A nanobody against Sesquipedalian, one step at a time

The target is Sesquipedalian from Anaeramoeba flamelloides, possibly a single domain of it: MSQQTKTKTKNETKTKEGYLFRKKVIGWKKNYFCLNGVNLTFYESRENKKLLGTIDISEAHMLPETDEKNSKHSFILTLHLPGGKSIKVSTDTQFNRDLWMKHIEENQEQTSEEN

The starting binder is a nanobody (VHH): QVQLQESGGGLVQAGGSLRLSCAASGRTDELKRIGWFRKAPGKEREFVAAIRLPSGGKYYADSVKGRFAFSRDNAKNTVYLQMNSLKPEDTAVYYCVAYYYIRYDEGLPVFKFYWGQGTQVTVSS

Folding the sequences together gives this model.
């Protein structure tokens, strides 16, 4: 009765999970982010899933930036949300930042077609 | 690979209108979004409006909904931002922005992000 890890090959469940640095008033905080459909939820950590917030990314507009002077937070992604709100996250690799952008874009496109 | 040229900025009195244009050249058939950001002195860049090119869906910041309208010409190489009922708070440099992601040979995604030079919009009271 072992389960295979192949059940999420279609777009029926559009998920991505991982750590991102979230911009605070001063500095950055490492938090565990979960994208499921258009809901981007973030927690204290993977092990301690204390909920910190949930963001609806359906109408988000992404703005990527690079801070070459900050090796730990070099690759920045700002999500501009309705109501003038934004959330800013960062990664230490361009690949990871761009992979998050790809998943967000794909989930936005899927939701747009269904509505 | 993509070049953006804005036009249509200027000085207008409050309540007036302006129409911004952004002409895109180069490999425009691969774009995912084209839109507008603005930058006022002492403020961070602010999203204004965008269009998703695969679907044509249009998105607006809450501060401009109902006053600004995004459109494209039939050739898909020029987008417009019609700005009505302008307020002094709309004063900024407006940037046309476009992006797409590049297919990697080995699966590394990269988003390419292009900025225009900016066009000044000044709304006097």
């Amino acid at each position: 009765m072992s389960q295979q890890t192949k059940t999420k090959t279609k777009n029926e469940t559009k998920t991505k999970e991982g750590y991102l640095f979230r911009k605070k008033v001063i500095g950055w905080k490492k938090n565990y982010f979960c994208l499921n459909g258009v809901n981007l939820t973030f927690y204290e950590s993977r092990e301690n899933k204390k909920l910190l917030g949930t963001i609806d990314i359906s109408e988000a507009h992404m703005l990527p930036e690079t801070d070459e002077k900050n090796s730990k937070h070099s690759f920045i992604l700002t999500l501009h949300l309705p109501g003038g709100k934004s959330i800013k996250v960062s990664t230490d690799t361009q690949f990871n930042r761009d992979l998050w952008m790809k998943h967000i874009e794909e989930n936005q496109e899927q939701t747009s077609e269904e509505n | 690979q993509v070049q953006l040229q804005e036009s249509g900025g200027g000085l207008v009195q409050a309540g007036g209108s302006l129409r911004l244009s952004c002409a895109a050249s180069g490999r425009t058939d691969e774009l995912k979004r084209i839109g507008w950001f603005r930058k006022a002195p002492g403020k961070e860049r602010e999203f204004v409006a965008a269009i998703r090119l695969p679907s044509g869906g249009k998105y607006y910041a809450d501060s401009v909904k109902g006053r600004f309208a995004f459109s494209r010409d039939n050739a898909k190489n020029t987008v417009y931002l019609q700005m009505n009922s302008l307020k002094p708070e709309d004063t900024a440099v407006y940037y046309c922005v476009a992006y797409y992601y590049i297919r990697y040979d080995e699966g590394l995604p990269v988003f390419k992000f292009y900025w225009g030079q900016g066009t000044q919009v000044t709304v006097s009271s």

Residues are numbered sequentially along each chain, not by an antibody scheme. All structures and outcomes here come from computation rather than experiment.

The site has two parts. The target's strands present His61, Leu63, Pro64 and His80, largely to aromatic residues of the nanobody's framework. Its helices present Phe95, Asp98, Leu99, Met101 and Lys102 to the CDR3 loop, and Glu105 and Gln108 to arginines in CDR1 and CDR2. Each step mutates the best design so far, the incumbent, and only improvements carry forward.

Y59K+F111H is predicted to make no real difference. The binder's Tyr59, in CDR2, rests against target Glu59, and Phe111, in CDR3, against target Asp98, Met101 and Lys102. The variant cannot be placed reliably, so the tie says little about whether these rings are dispensable.

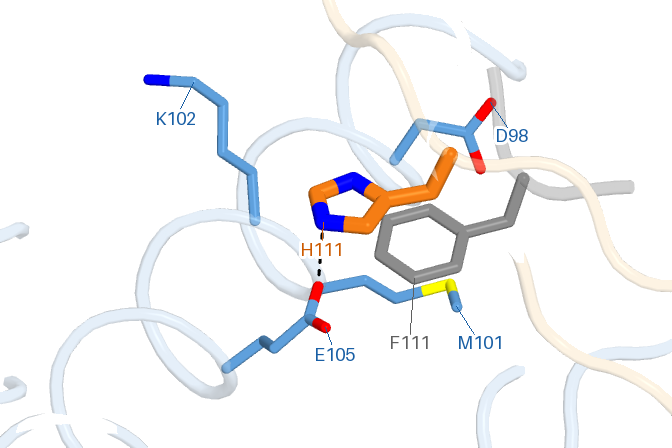
F111H beside target Asp98, Met101 and Lys102, with the old side chain gray, the new one orange and the target's residues blue. Here and below, any dashes link polar atoms that lie close in one sampled model; the discussion ignores those that don't recur across predictions.

The binder with I34V+G57R is a stronger predicted hit and becomes the incumbent. Position 34, in CDR1, has no lasting contact before or after, while the new CDR2 arginine only grazes target Ser112 and Asn115. These contacts do not explain the gain.

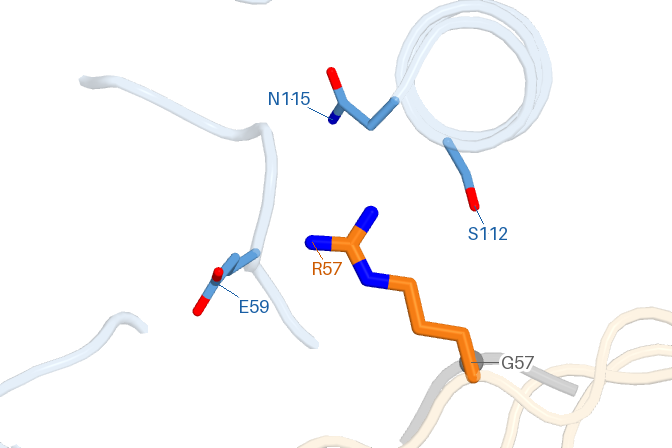
G57R near target Glu59, Ser112 and Asn115.

Carrying P109I+V110T, the binder is expected to attach about as firmly as the incumbent. In CDR3, isoleucine leans on target Lys102 as proline does, and threonine, like valine, only brushes target Asp98.

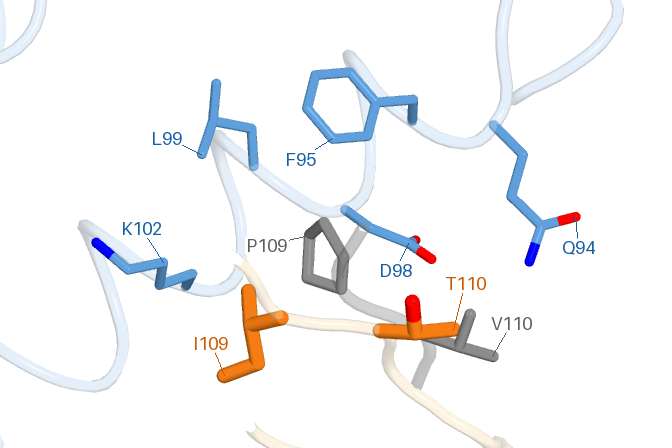
P109I+V110T near target Phe95, Asp98 and Lys102.

According to the prediction, Y59K+F111R makes the binder far worse at holding the target. Flexible cations replace rings lying on target His61 and the helix around Met101, and no reliable pose emerges. Since Y59K also appears in the earlier tie, suspicion falls on Arg111, perhaps repelled by target Lys102.

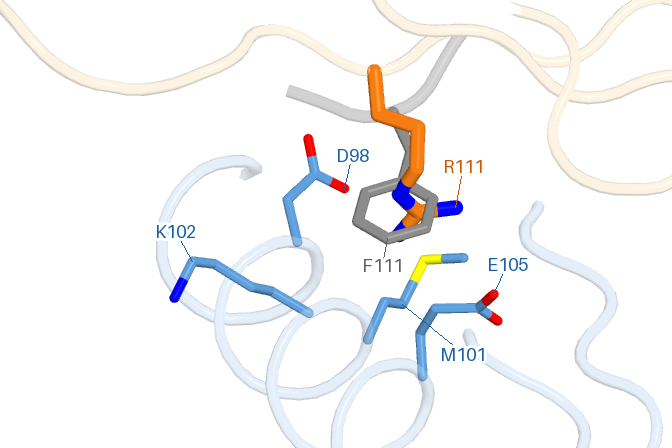
F111R, laid onto the earlier design's pose, near target Asp98, Met101 and Lys102.

For G107L+F113H, the computed call is worse. In CDR3, position 107 stays off the target, while His113 keeps phenylalanine's contact with target Pro64 and adds a hydrogen bond to its backbone. That bond may not repay the cost of burying a more polar ring.

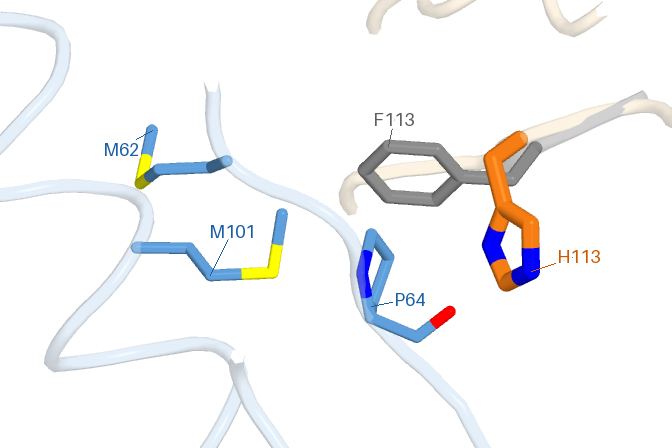
F113H near target Met62, Pro64 and Met101.

With R52M+F113W, the binder is a weaker predicted hit. Methionine cannot make the salt bridge from CDR2's Arg52 to target Glu105, and tryptophan may crowd target Pro64. The pose is uncertain, so neither cause is established.

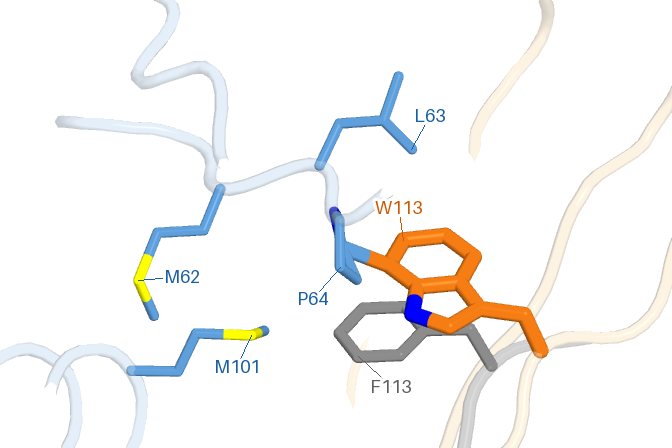
F113W near target Leu63, Pro64 and Met101.

Carrying R33L+F113A, the binder is expected to attach far less firmly. Arg33, in CDR1, forms a salt bridge with target Glu105 and a hydrogen bond with Gln108. Leucine can do neither, and alanine removes the ring over target Pro64. The variant has no dependable pose.

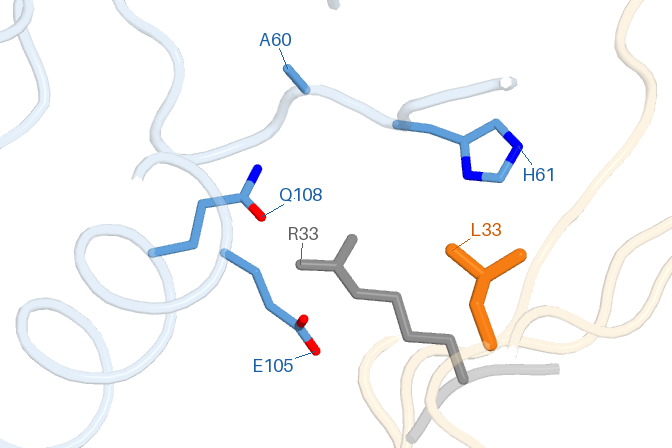
R33L near target His61, Glu105 and Gln108.

R33D+G107S is predicted to leave the binder far worse at holding on. The pose is again unresolved, but Gly107 has no regular contact to lose. The likelier cause is the charge reversal, which would put an acid near target Glu105.

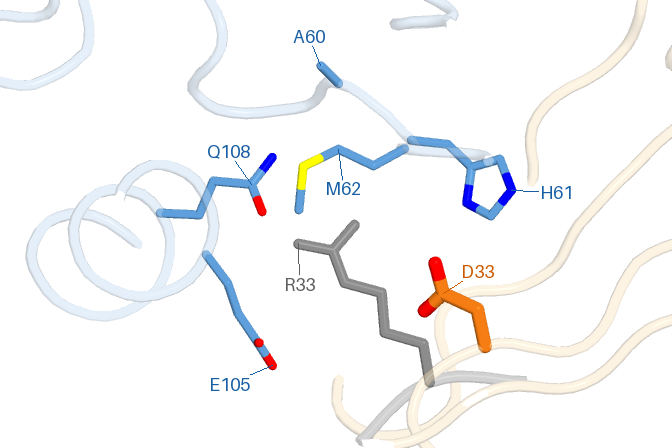
R33D near target His61, Glu105 and Gln108.

For A50S+R52F, the computed call is better, and both CDR2 mutations stay. Ser50 just reaches target His61, while Phe52 trades arginine's salt bridge for packing against target Glu105 and Glu109. The binder's Arg33 switches from Glu105 to Glu109, which also gains a hydrogen bond from binder Tyr59. Glutamate has a nonpolar stem, which may explain why a ring fits here.

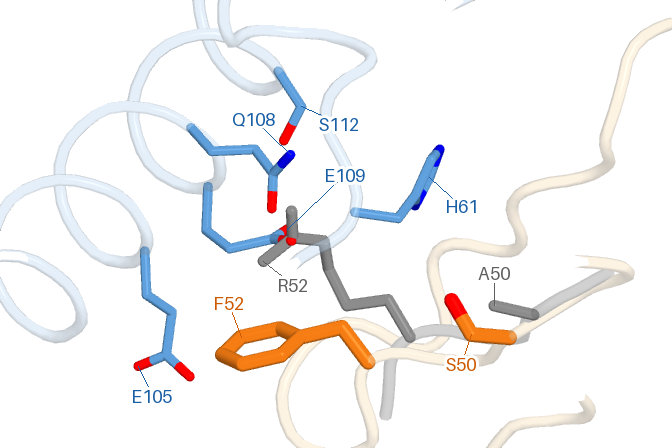
A50S+R52F near target His61, Glu105 and Glu109.

The binder with Y59R+L108R is a stronger predicted hit and takes over as incumbent. Arg59 keeps tyrosine's contact with target His61, replaces the hydrogen bond to Glu109 with a salt bridge, and bonds to the backbone of Ser58. In CDR3, Arg108 lies against target Phe95, which leucine only skims. Either mutation could supply the gain.

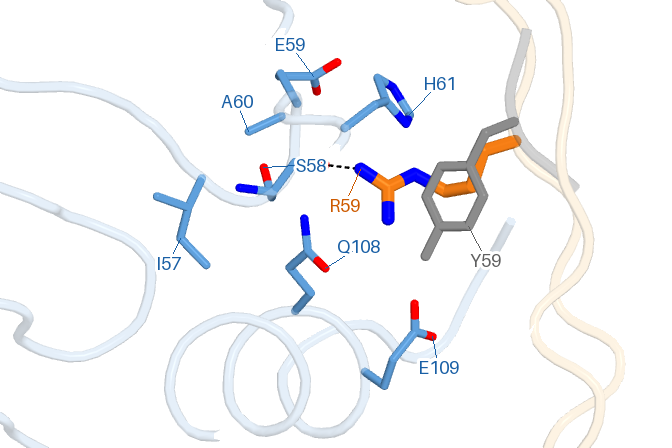
Y59R near target Ser58, His61 and Glu109.

Carrying V97I+V110L, the binder is expected to attach much less firmly. In CDR3, position 97 still hardly meets target Leu63, but Leu110 now presses on target Phe95, Asp98 and Leu99. Its neighbours Arg108 and Pro109 lose their packing on Phe95 and Leu99, suggesting that the added bulk displaces useful contacts.

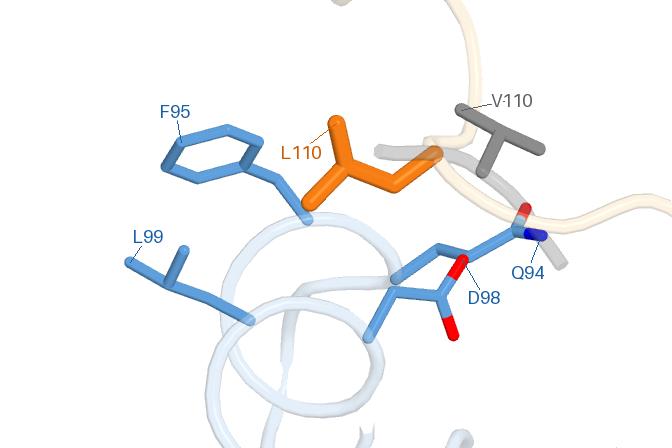
V110L near target Phe95, Asp98 and Leu99.

According to the prediction, S55N+Y101F greatly weakens the binder's hold. Without its hydroxyl, CDR3 residue 101 still touches target Lys102 but cannot hydrogen-bond to it. Residue 55, in CDR2, remains peripheral, while binder Arg57 and Arg59 lose salt bridges to target Glu109. Either mutation may be responsible.

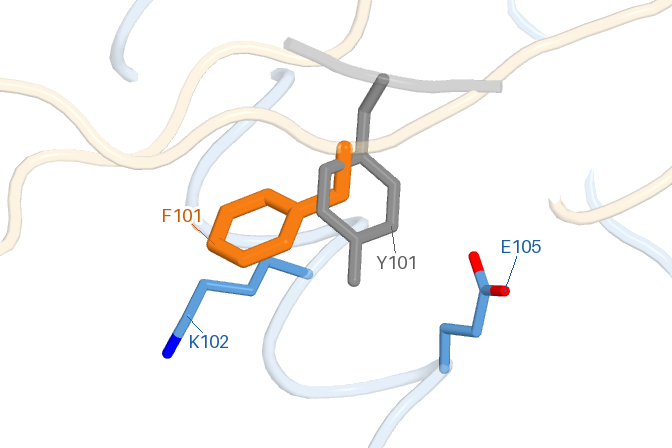
Y101F near target Lys102 and Glu105.

For Y104D, the computed call is better, and the mutation is kept. Neither side chain at this CDR3 position makes steady contact with the target. Binder Arg59 gains a hydrogen bond to the backbone of target Gln108, but no direct contact explains the benefit.

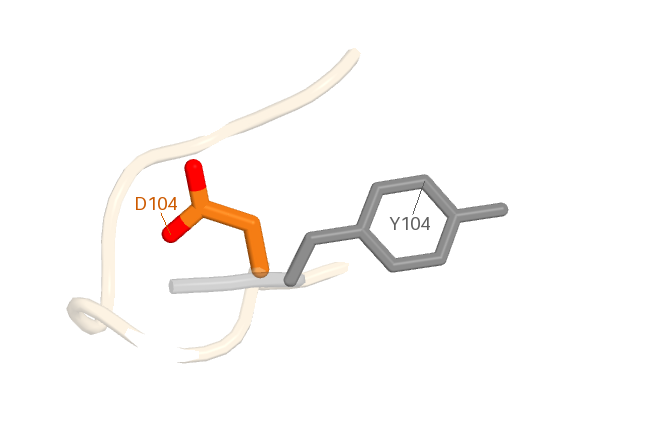
Y104D, with no target residue close enough to draw.

With R59N+F111Y, the binder is a far weaker predicted hit. Tyr111 preserves phenylalanine's contacts and adds a hydrogen bond to target Glu105. The short Asn59, however, gives up arginine's bonds to target Gln108 and Glu109, the more plausible source of the loss.

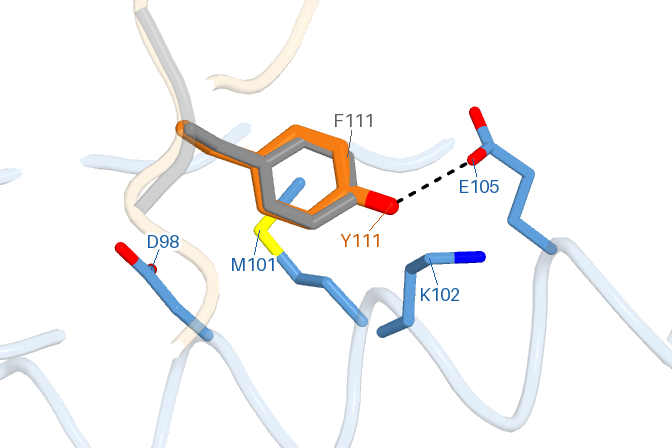
F111Y near target Asp98, Met101, Lys102 and Glu105.

Carrying R59P+F111A, the binder is expected to attach far less firmly. Pro59 loses the same bonds. Ala111 still hydrogen-bonds to target Asp98 through its backbone but no longer covers Met101 and Lys102. The pose shifts, as might follow from removing two supports together.

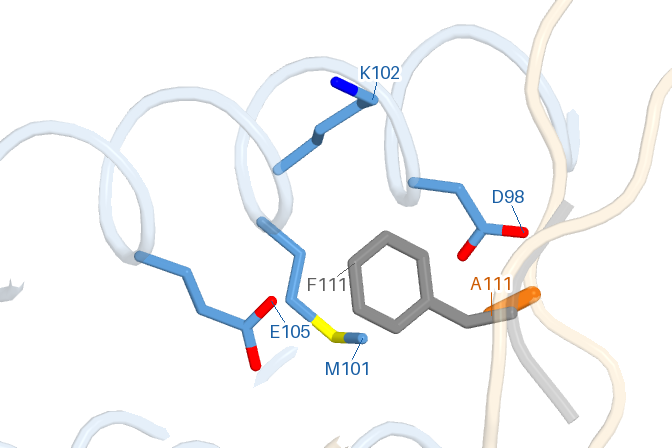
F111A near target Asp98, Met101 and Lys102.

R59Y is predicted to make the binder about as good at holding the target, so Arg59 stays. Tyrosine also lies against target His61 and Gln108, and offers Glu109 a hydrogen bond instead of a salt bridge. Reach and hydrogen bonding therefore seem to matter more here than charge.

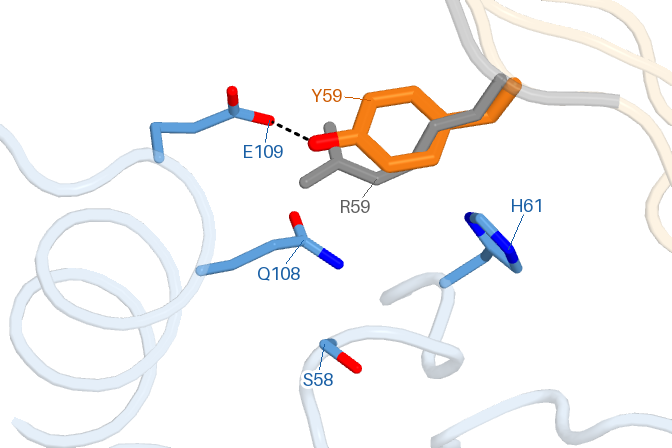
R59Y near target His61, Gln108 and Glu109.

For R33H+F113Y, the computed call is far worse. His33 bonds to target Glu105 in place of Gln108 and Glu109, and binder Arg59 loses those two partners as well. Tyr113 keeps target Pro64 but leaves Met101. Both the shorter reach at 33 and the added polarity at 113 could contribute.

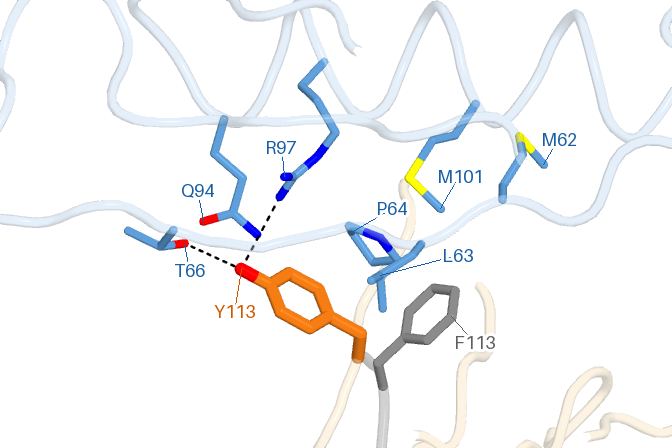
F113Y near target Pro64 and Met101.

The binder with R108L+F111L is a much weaker predicted hit. Leu108 still meets target Phe95, while Leu111 keeps target Asp98 and Met101 but exchanges Lys102 for Pro64. Leucine may cover this helix less well than a flat ring, though losing Arg108 may also count.

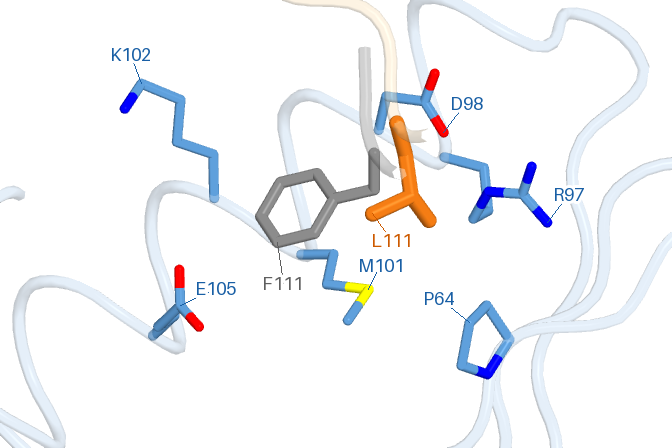
F111L near target Pro64, Asp98, Met101 and Lys102.

Carrying R33E+R57Y, the binder is expected to attach far less firmly. The mutations remove two arginines that hydrogen-bond to target Gln108 and put an acid where Arg33 pairs with target Glu109. Repulsion is plausible, although there is no trustworthy pose to inspect.

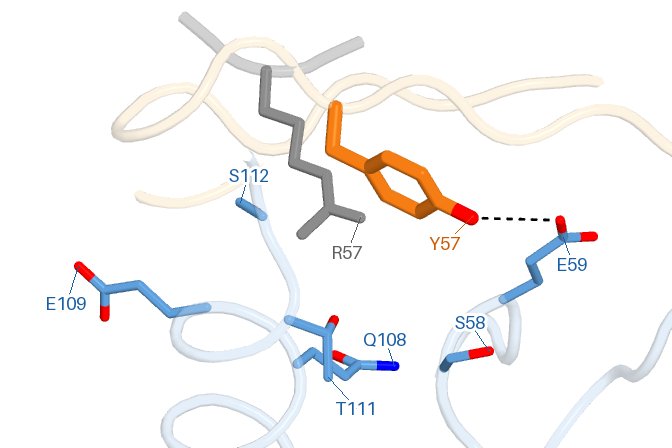
R57Y near target Gln108, Glu109 and Ser112.

The best design carries I34V+A50S+R52F+G57R+Y59R+Y104D+L108R. It has a confidently modelled interface and is predicted to be far better than the start: QVQLQESGGGLVQAGGSLRLSCAASGRTDELKRVGWFRKAPGKEREFVASIFLPSGRKRYADSVKGRFAFSRDNAKNTVYLQMNSLKPEDTAVYYCVAYYYIRDDEGRPVFKFYWGQGTQVTVSS

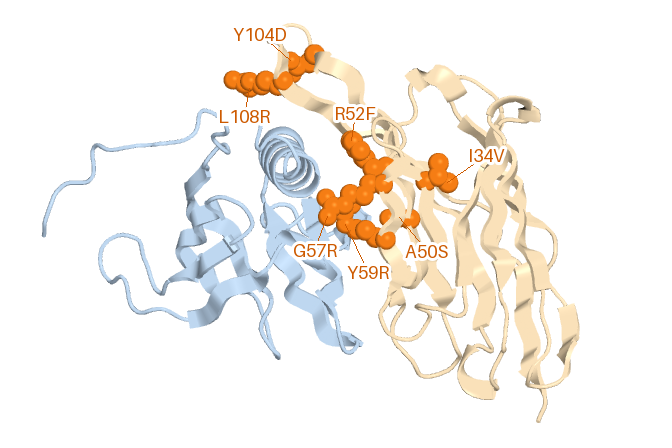
The final complex, with the target pale blue, the binder pale orange and side chains that differ from the start as orange spheres.

The predictions favor a binder that meets the target's Glu105, Gln108 and Glu109 with long hydrogen-bond donors and a ring: arginine at 33, arginine or tyrosine at 59, and phenylalanine at 52, which arrives together with Ser50. Across target Pro64, Asp98, Met101 and Lys102, they favor phenylalanines at 111 and 113 and tyrosine at 101. Framework residues Phe37, Phe47 and Trp115 cover the target's strands but are never varied. Arg57, Arg108 and Asp104 also belong to improved binders, though only Asp104 earns its place alone.

The predictions disfavor designs with an acidic or shorter residue at 33, a short one at 59, extra bulk at 97 and 110 together, or a replacement for Phe113, and no design that replaces Phe111 improves. These warnings rest on paired mutations, so the blame at any single position remains an inference. A new contact, too, is worth judging by what the rest of the interface loses.